Q: What surface of the target does this nanobody cover?

A: The target is the heme-degrading monooxygenase HmoA from Sphaerisporangium. The binder lies across a helical patch rich in charged residues, an exposed strand and the nearby loops.

Q: Here is the target: MNAKDSRTQQDERRDGRARAGATRARAGARPAGEDSVYRVMVKLRIHPGMERDFERTWREIAATISRQPANLGQSLAKSPDEDGVYYIVSDWENEERFREFEHSPEHAANRMRLDPFRDPAGTSMTPMLVASRLGAQPAPGRVRVALYLNEPESDRGSVENAYHQISTTLAGRPGLRGNELLRSLRDPRRYAVLSEWDDVPTYREWERSPEHLPTTSPLARYHDKGLGIFGSYEVVAAY

And here is the starting nanobody: EVQLVESGGGVVQPGGSLRLSCVASRITYDSYDMAWYRQTPGNQRDWLATINLYGVTFYADSVKGRFTVSRDNAKNTVYLQMNSLRPEDTALYYCRDLYFDYWGQGTLVTVSS

The two are predicted to dock like this:
């Protein structure tokens, strides 16, 4: 695990799409869902040697998708640790709007263009809700760091409360550009904190700082040791 | 929670055919990209075939031309038609939902004289 027990990331979307907002959840008081951004995270493995053509094709497709009123953003990140591994992040106003797009002729055409690049055995998709968000929209060259969390049933809602404490403390931290709390729809007890930083050295300055451990300690007991920590990865395109 | 249930396995002679089925239930967030894998004892699961939500299919070289994946979205079912079976096709066969990374329990196929 190369990330700390918590992450803080600010993430701004296109300003004209105000329906997308962070969900405020008290412990067990309000389920995340109806007003939260619906995020589809897709892990892909790209065939060796096809990475550049994949990225170019994805940029064309993502630019078009991002102009749809219901799409709130598209980004692509590359793993430094796994050859050919990428993560697509596709944000939507809600699940219904994503499913309408997913079943459209446009999506079918997009898949015909992208599927030849990817290893069909190496793809997975995780739908998530953005339960809380601070910060700017992702930008190329930034580094994303993920911290995975499990919330015990007995502590329902406590991860969101602890995250709120941390995100308030981190607001304005130099070099931190975005911070999000994500809740898995596949397993609602699983969360991730996704932070975005100017670069690796800036993240490591935070990691080594005397403020790091006291700030992140409210989340420490929820760290998902079974999944391990996915390390940092570079944003290569965003819309 | 999602459950995938494979069926249709059994014992068959070399050169024979079987049709496997994978029925998905309780999927509120259905992925239509579905795949078949197989596993022999002591080995990792081997990818065989994938069918995306539009019916486009992909195959591993080891089964191309002999196996056909298909789907019936109205029944929420994916099929694997296996022809010209060989003893090395003996394995536990799994379906997988690639979007939510769910797996079935497996169905056993035995190819022997």
């Amino acid at each position: 695990m190369n990330a700390k027990d918590s992450r803080t990331q600010q993430d701004e979307r296109r300003d004209g799409r105000a329906r997308a907002g962070a969900t405020r959840a008290r412990a067990g008081a309000r389920p995340a869902g109806e007003d939260s951004v619906y995020r589809v995270m897709v892990k892909l493995r790209i065939h060796p040697g096809m990475e550049r053509d994949f990225e170019r094709t994805w940029r064309e497709i993502a630019a078009t998708i991002s102009r749809q009123p219901a799409n709130l953003g598209q980004s692509l990140a590359k793993s430094p640790d796994e050859d050919g591994v990428y993560y697509i992040v596709s944000d939507w106003e809600n699940e219904e709007r994503f499913r309408e797009f997913e079943h459209s002729p446009e999506h079918a055409a997009n898949r015909m263009r992208l599927d030849p690049f990817r290893d069909p055995a190496g793809t997975s998709m995780t739908p998530m809700l953005v339960a809380s968000r601070l910060g700017a929209q992702p930008a190329p060259g930034r580094v994303r760091v993920a911290l995975y969390l499990n919330e015990p049933e007995s502590d329902r809602g406590s991860v969101e409360n602890a995250y709120h404490q941390i995100s308030t403390t981190l607001a304005g931290r130099p070099g931190l550009r975005g911070n999000e709390l994500l809740r898995s729809l596949r397993d609602p007890r699983r969360y991730a904190v996704l932070s975005e930083w100017d670069d690796v050295p800036t993240y490591r300055e935070w990691e080594r700082s005397p403020e790091h451990l006291p700030t992140t300690s409210p989340l420490a007991r929820y760290h998902d040791k079974g999944l391990g920590i996915f390390g940092s990865y570079e944003v290569v395109a965003a819309y | 929670e999602v459950q995938l249930v494979e069926s249709g396995g059994g014992v068959v002679q070399p050169g024979g055919s079987l049709r496997l089925s994978c029925v998905a239930s309780r999927i509120t967030y259905d992925s239509y990209d579905m795949a078949w894998y197989r596993q022999t004892p002591g080995n990792q699961r081997d990818w065989l075939a994938t069918i995306n939500l539009y019916g486009v299919t992909f195959y591993a070289d080891s089964v191309k031309g002999r196996f056909t994946v298909s789907r019936d979205n109205a029944k929420n079912t994916v099929y694997l038609q296996m022809n010209s079976l060989r003893p090395e096709d003996t394995a536990l066969y799994y379906c997988r939902d690639l979007y939510f990374d769910y797996w079935g329990q497996g169905t056993l196929v035995t190819v022997s004289s």

How should I read the comparisons?

A: All structures and outcomes are computed rather than measured, so they may be mistaken. Each variant is compared with the template, the best design so far. Numbering runs sequentially along each chain and follows no antibody scheme.

Q: What do R96W and D101W do in the binder's CDR3?

A: They are predicted to weaken binding. In the template, R96 hydrogen-bonds to the backbone of target A121, and D101 forms a salt bridge with target R186. The variant cannot be placed reliably, so the cost of losing those polar links is an inference.

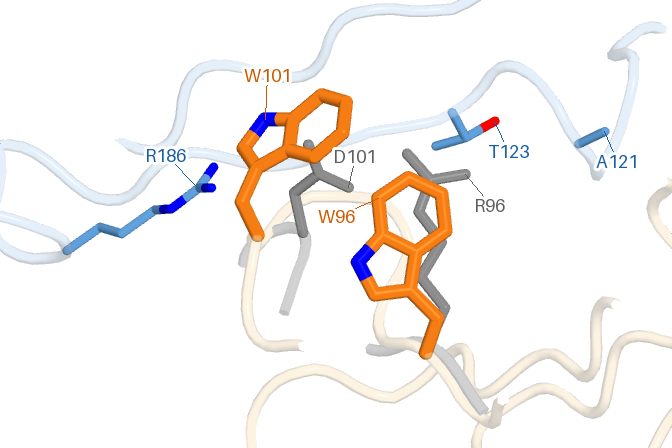
R96W and D101W overlaid on the template's pose, with old side chains gray, new ones orange and target A121, T123 and R186 blue. These views use one predicted model apiece and draw its polar contacts as dashes; some don't hold up in repeat predictions, and the text doesn't count them.

Q: And F100Y with D101H?

A: This variant is a poorer predicted binder. Binder F100 rests against target P127, and the new contacts are uncertain. Both variants so far remove the acid that pairs with target R186, a possible shared cause.

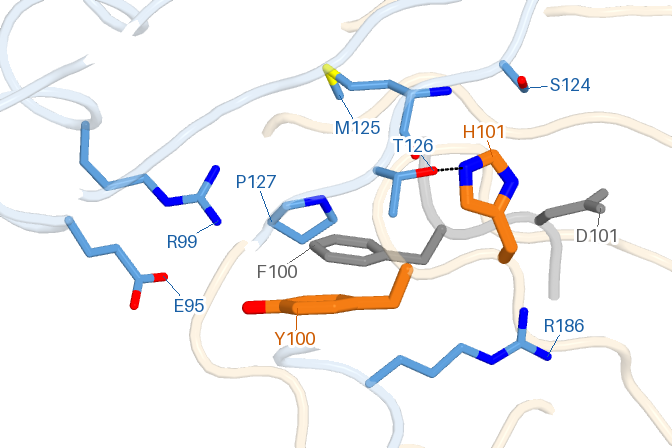
F100Y and D101H near target M125, P127 and R186.

Q: What about T50M in CDR2 with Y99L in CDR3?

A: Predicted binding is much stronger, and this becomes the template. Binder M50 lies against target P120, which threonine only grazes. L99 gives up tyrosine's hydrogen bonds to target R111 and the M125 backbone, but nestles against M125 and P127, a nonpolar patch that plausibly suits leucine. The pose also shifts: binder D30 gains a salt bridge to target R99, while binder Y37 and Y54 lose hydrogen bonds. Neither mutation can take sole credit.

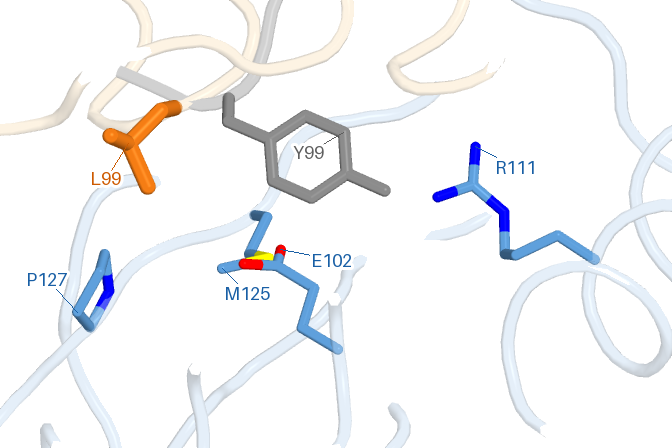
Y99L among target R111, M125 and P127.

Q: How do Y29S in CDR1 and L98Y in CDR3 fare?

A: They are expected to help, and both carry forward. S29 loses tyrosine's contacts with target R99 and E102. Y98 keeps leucine's contact with target T123 and its backbone pairing with M125, and adds packing and a hydrogen bond to the P120 backbone. That gain may outweigh the loss in CDR1.

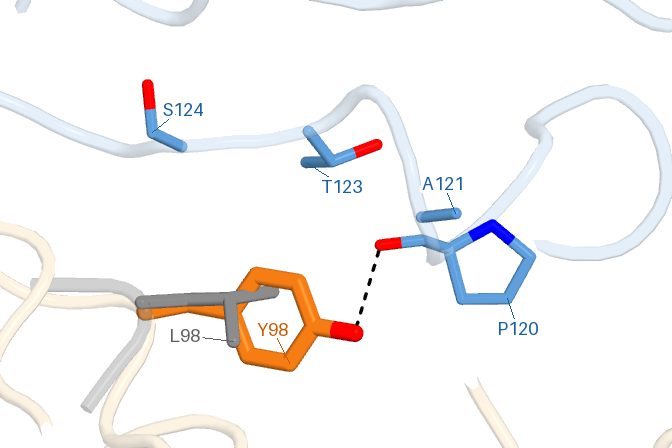
L98Y beside target P120, A121 and T123.

Q: What happens with N52E and Y98H?

A: Predicted binding is far weaker, with no dependable placement. Binder N52, in CDR2, hydrogen-bonds to target D115, which glutamate would probably repel. Histidine may also fall short of the target P120 backbone that Y98 reaches.

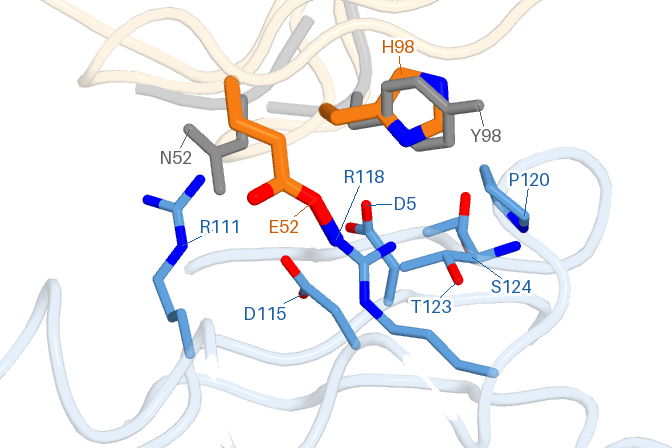
N52E and Y98H near target D115, R118 and P120.

Q: Suppose M50T restores the threonine, alongside F100Y?

A: The variant is superior by the score and becomes the template. T50 now hydrogen-bonds to the backbone of target P120. Y100 keeps the backbone pairing with target M125 and contact with P127 and R186, adding T126 but losing L185 and a backbone hydrogen bond to R186. Binder Y32 and Y37 gain hydrogen bonds to target R118 and A121, respectively. Since tyrosine is tolerated here, D101H may explain the earlier setback, though the templates differ.

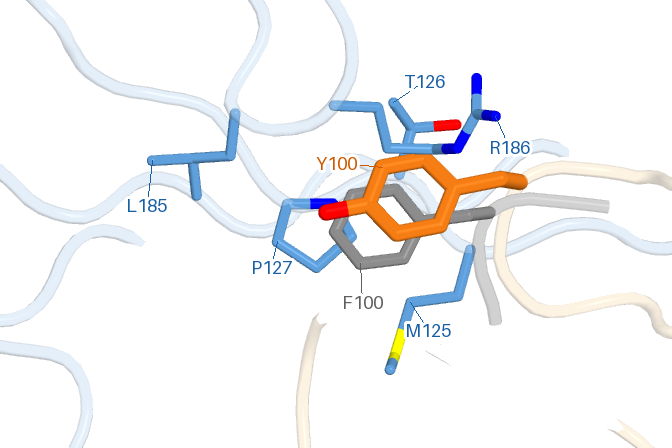
F100Y beside target T126, P127, L185 and R186.

Q: What do D30G and Y32S do in CDR1?

A: They are expected to hurt. G30 only brushes target R99, where aspartate sits snugly, and S32 loses tyrosine's hydrogen bond to target R118 and its contact with M125. Removing an acid near target E102 apparently does not compensate.

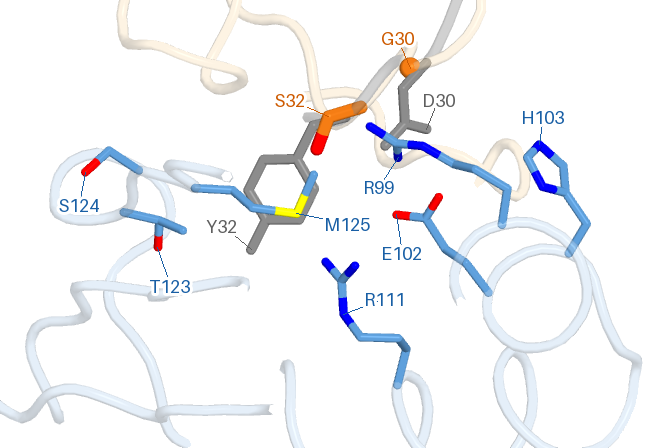
D30G and Y32S near target R99, E102 and M125.

Q: And T50I with Y54H in CDR2?

A: This is a much poorer predicted binder, and its position is unresolved. Isoleucine lacks the hydroxyl that T50 can offer target P120. Binder Y54 hydrogen-bonds to the backbone of target E102 and lies along H107, A108 and R111, a span histidine may be too short to cover.

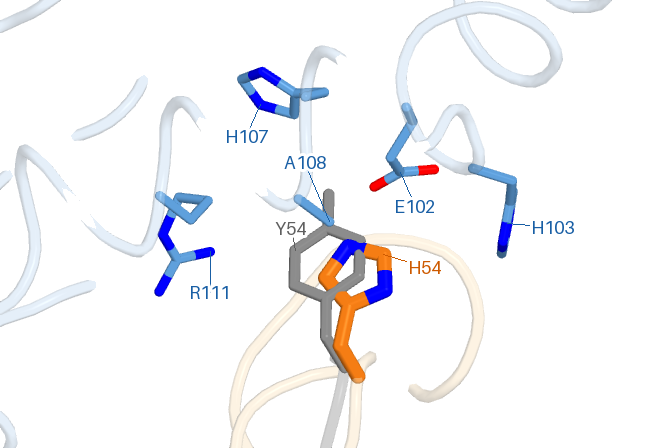
Y54H overlaid on the template's pose, with target E102, H107, A108 and R111.

Q: How about S29Y with Y98P?

A: The pair is predicted to weaken binding greatly. In this template, binder S29 hydrogen-bonds to target R99, and Y98 pairs with the backbone of target M125. No trustworthy pose emerges, but proline lacks an amide hydrogen and constrains the chain, so it could disrupt that pairing.

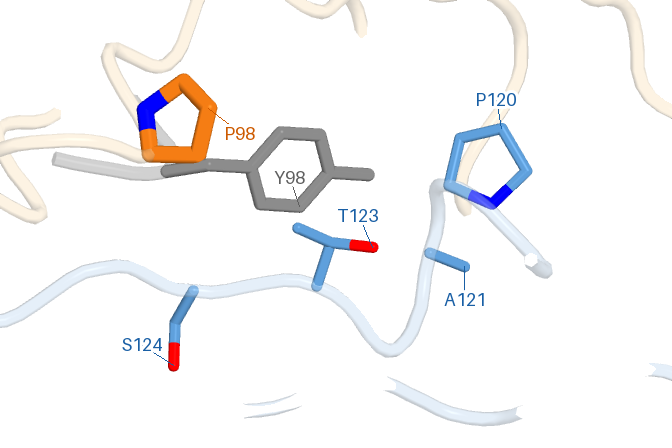
Y98P near target P120, T123 and S124.

Q: What comes of N52I and L53Y?

A: The variant is far inferior by the score, and its contacts cannot be read with confidence. Isoleucine's side chain cannot reproduce the hydrogen bond from N52 to target D115, and tyrosine may crowd the spot where L53 meets target E102 and H103.

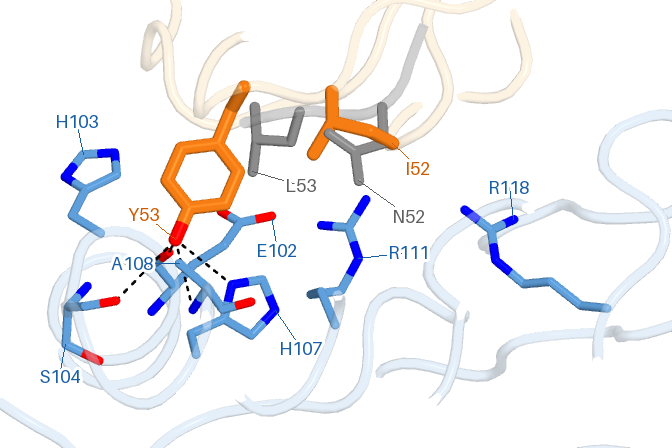
N52I and L53Y near target E102, H103 and R111.

Q: What if two neighbours trade places, with Y98L and L99Y?

A: Predicted binding is much weaker. Both mutations restore starting residues, and the pose shifts. L98 keeps only the backbone pairing with target M125, losing P120, A121 and T123. Y99 still touches target P127 and adds M125 and a hydrogen bond to target Y38, yet the gains seem insufficient. Where the tyrosine sits appears to matter.

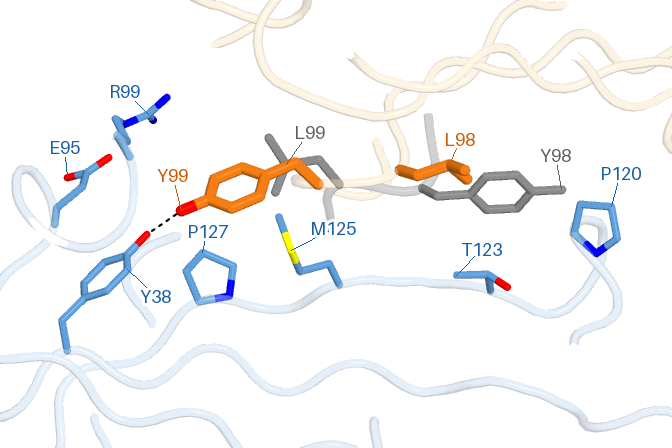
Y98L and L99Y with target Y38, P120, M125 and P127.

Q: How do N52K and L99A fare?

A: They are expected to hurt greatly, leaving no reliable pose. Binder N52 hydrogen-bonds to target D115, and lysine might pair with that acid too, but target R111 and R118 are close and could repel it. Alanine probably loses much of the contact between L99 and target P127.

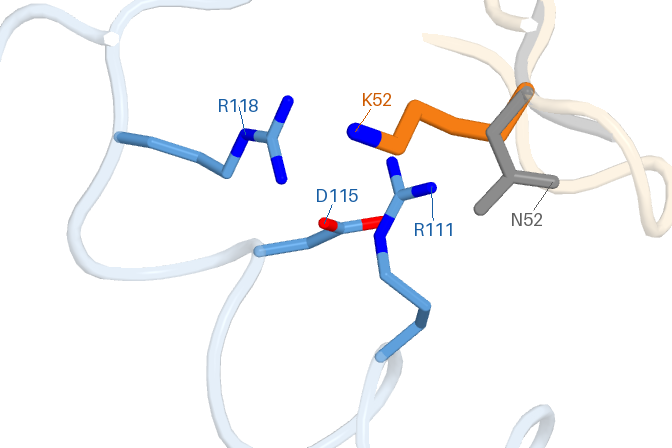
N52K overlaid on the template's pose, with target R111, D115 and R118.

Q: And T28N in CDR1 with T50I?

A: Together they are predicted to weaken binding. Binder position 28 hardly reaches the target with either residue. I50 still touches target P120 but loses the hydrogen bond, and as the pose moves, binder S29, Y32 and Y37 lose theirs too. Threonine may help hold this arrangement, although methionine serves in earlier templates.

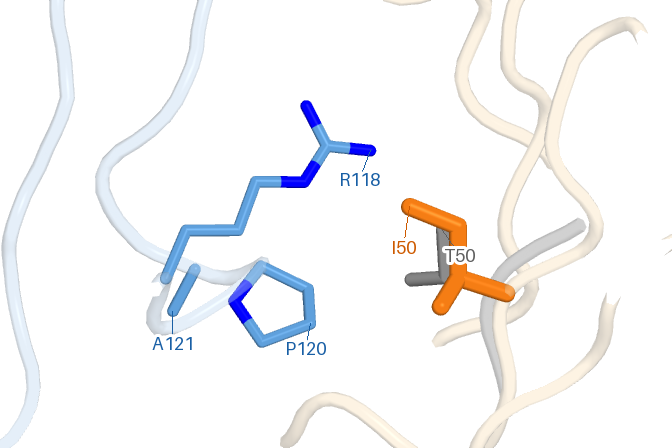
T50I beside target R118, P120 and A121.

Q: What about L53F with Y98F?

A: The result is inferior by the score. F53 retains target H103 but loses E102. Binder F98 preserves the contacts with target A121, T123 and M125, but not the hydrogen bond to P120. That suggests tyrosine's hydroxyl is useful, though L53F could also be responsible.

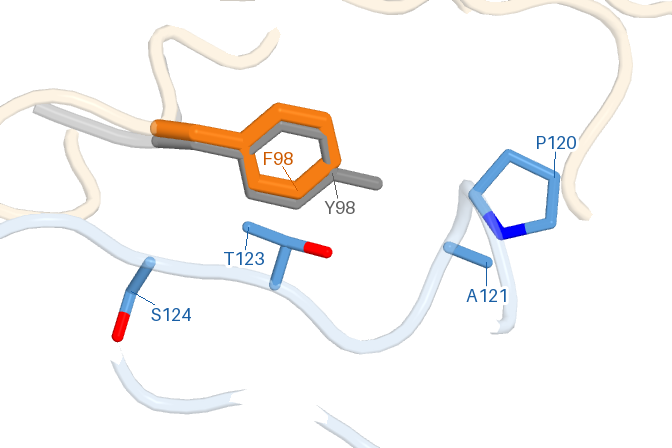
Y98F beside target P120, A121 and T123.

Q: What do Y54S and D101F do?

A: They make a far poorer predicted binder, with no settled placement. Serine probably cannot replace the ring of Y54 against target H107, A108 and R111. Binder D101 now leans on target S124, where phenylalanine may be too bulky.

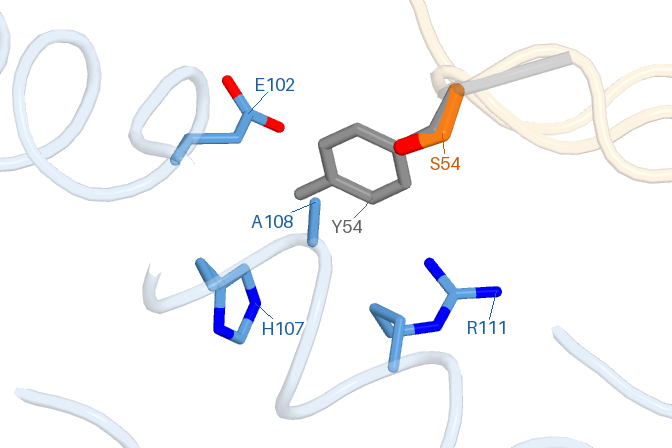
Y54S overlaid on the template's pose, with target E102, H107, A108 and R111.

Q: Which design comes out best overall?

A: The template carrying Y29S, L98Y, Y99L and F100Y, with position 50 back at threonine. It is a far better predicted binder than the start, and its interface is modelled with confidence. Its sequence is: EVQLVESGGGVVQPGGSLRLSCVASRITSDSYDMAWYRQTPGNQRDWLATINLYGVTFYADSVKGRFTVSRDNAKNTVYLQMNSLRPEDTALYYCRDYLYDYWGQGTLVTVSS

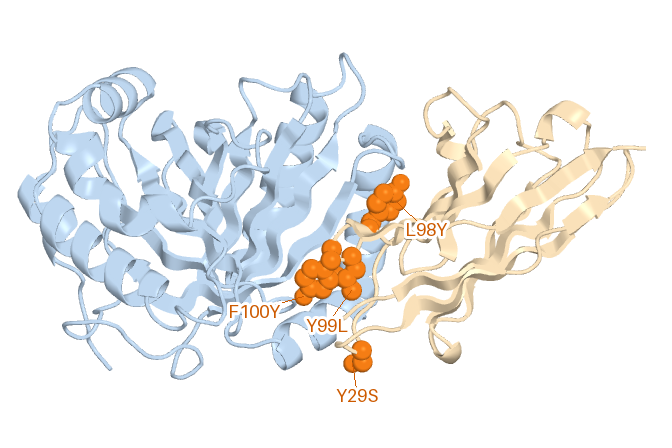
The final complex, with the target pale blue, the binder pale orange and side chains that differ from the start as orange spheres.

Q: So what does this target want from a binder?

A: The predictions favor a CDR3 that pairs its backbone with target M125, with tyrosine at 98 reaching target P120, leucine at 99 against P127 and an aromatic ring at 100. Elsewhere on the binder they favor a small hydroxyl side chain at 50, asparagine at 52 facing target D115, leucine at 53, and tyrosines at 32 and 54. Binder D33 pairs with target R111 and R118, and framework Y37 and W47 meet the target's loop at A121, though these three are never varied.

Because the mutations come in pairs, each preference is an inference. The predictions argue against proline at binder position 98, charged or purely nonpolar replacements at 52, isoleucine at 50, smaller residues at 32 or 54, and bulky rings at 101.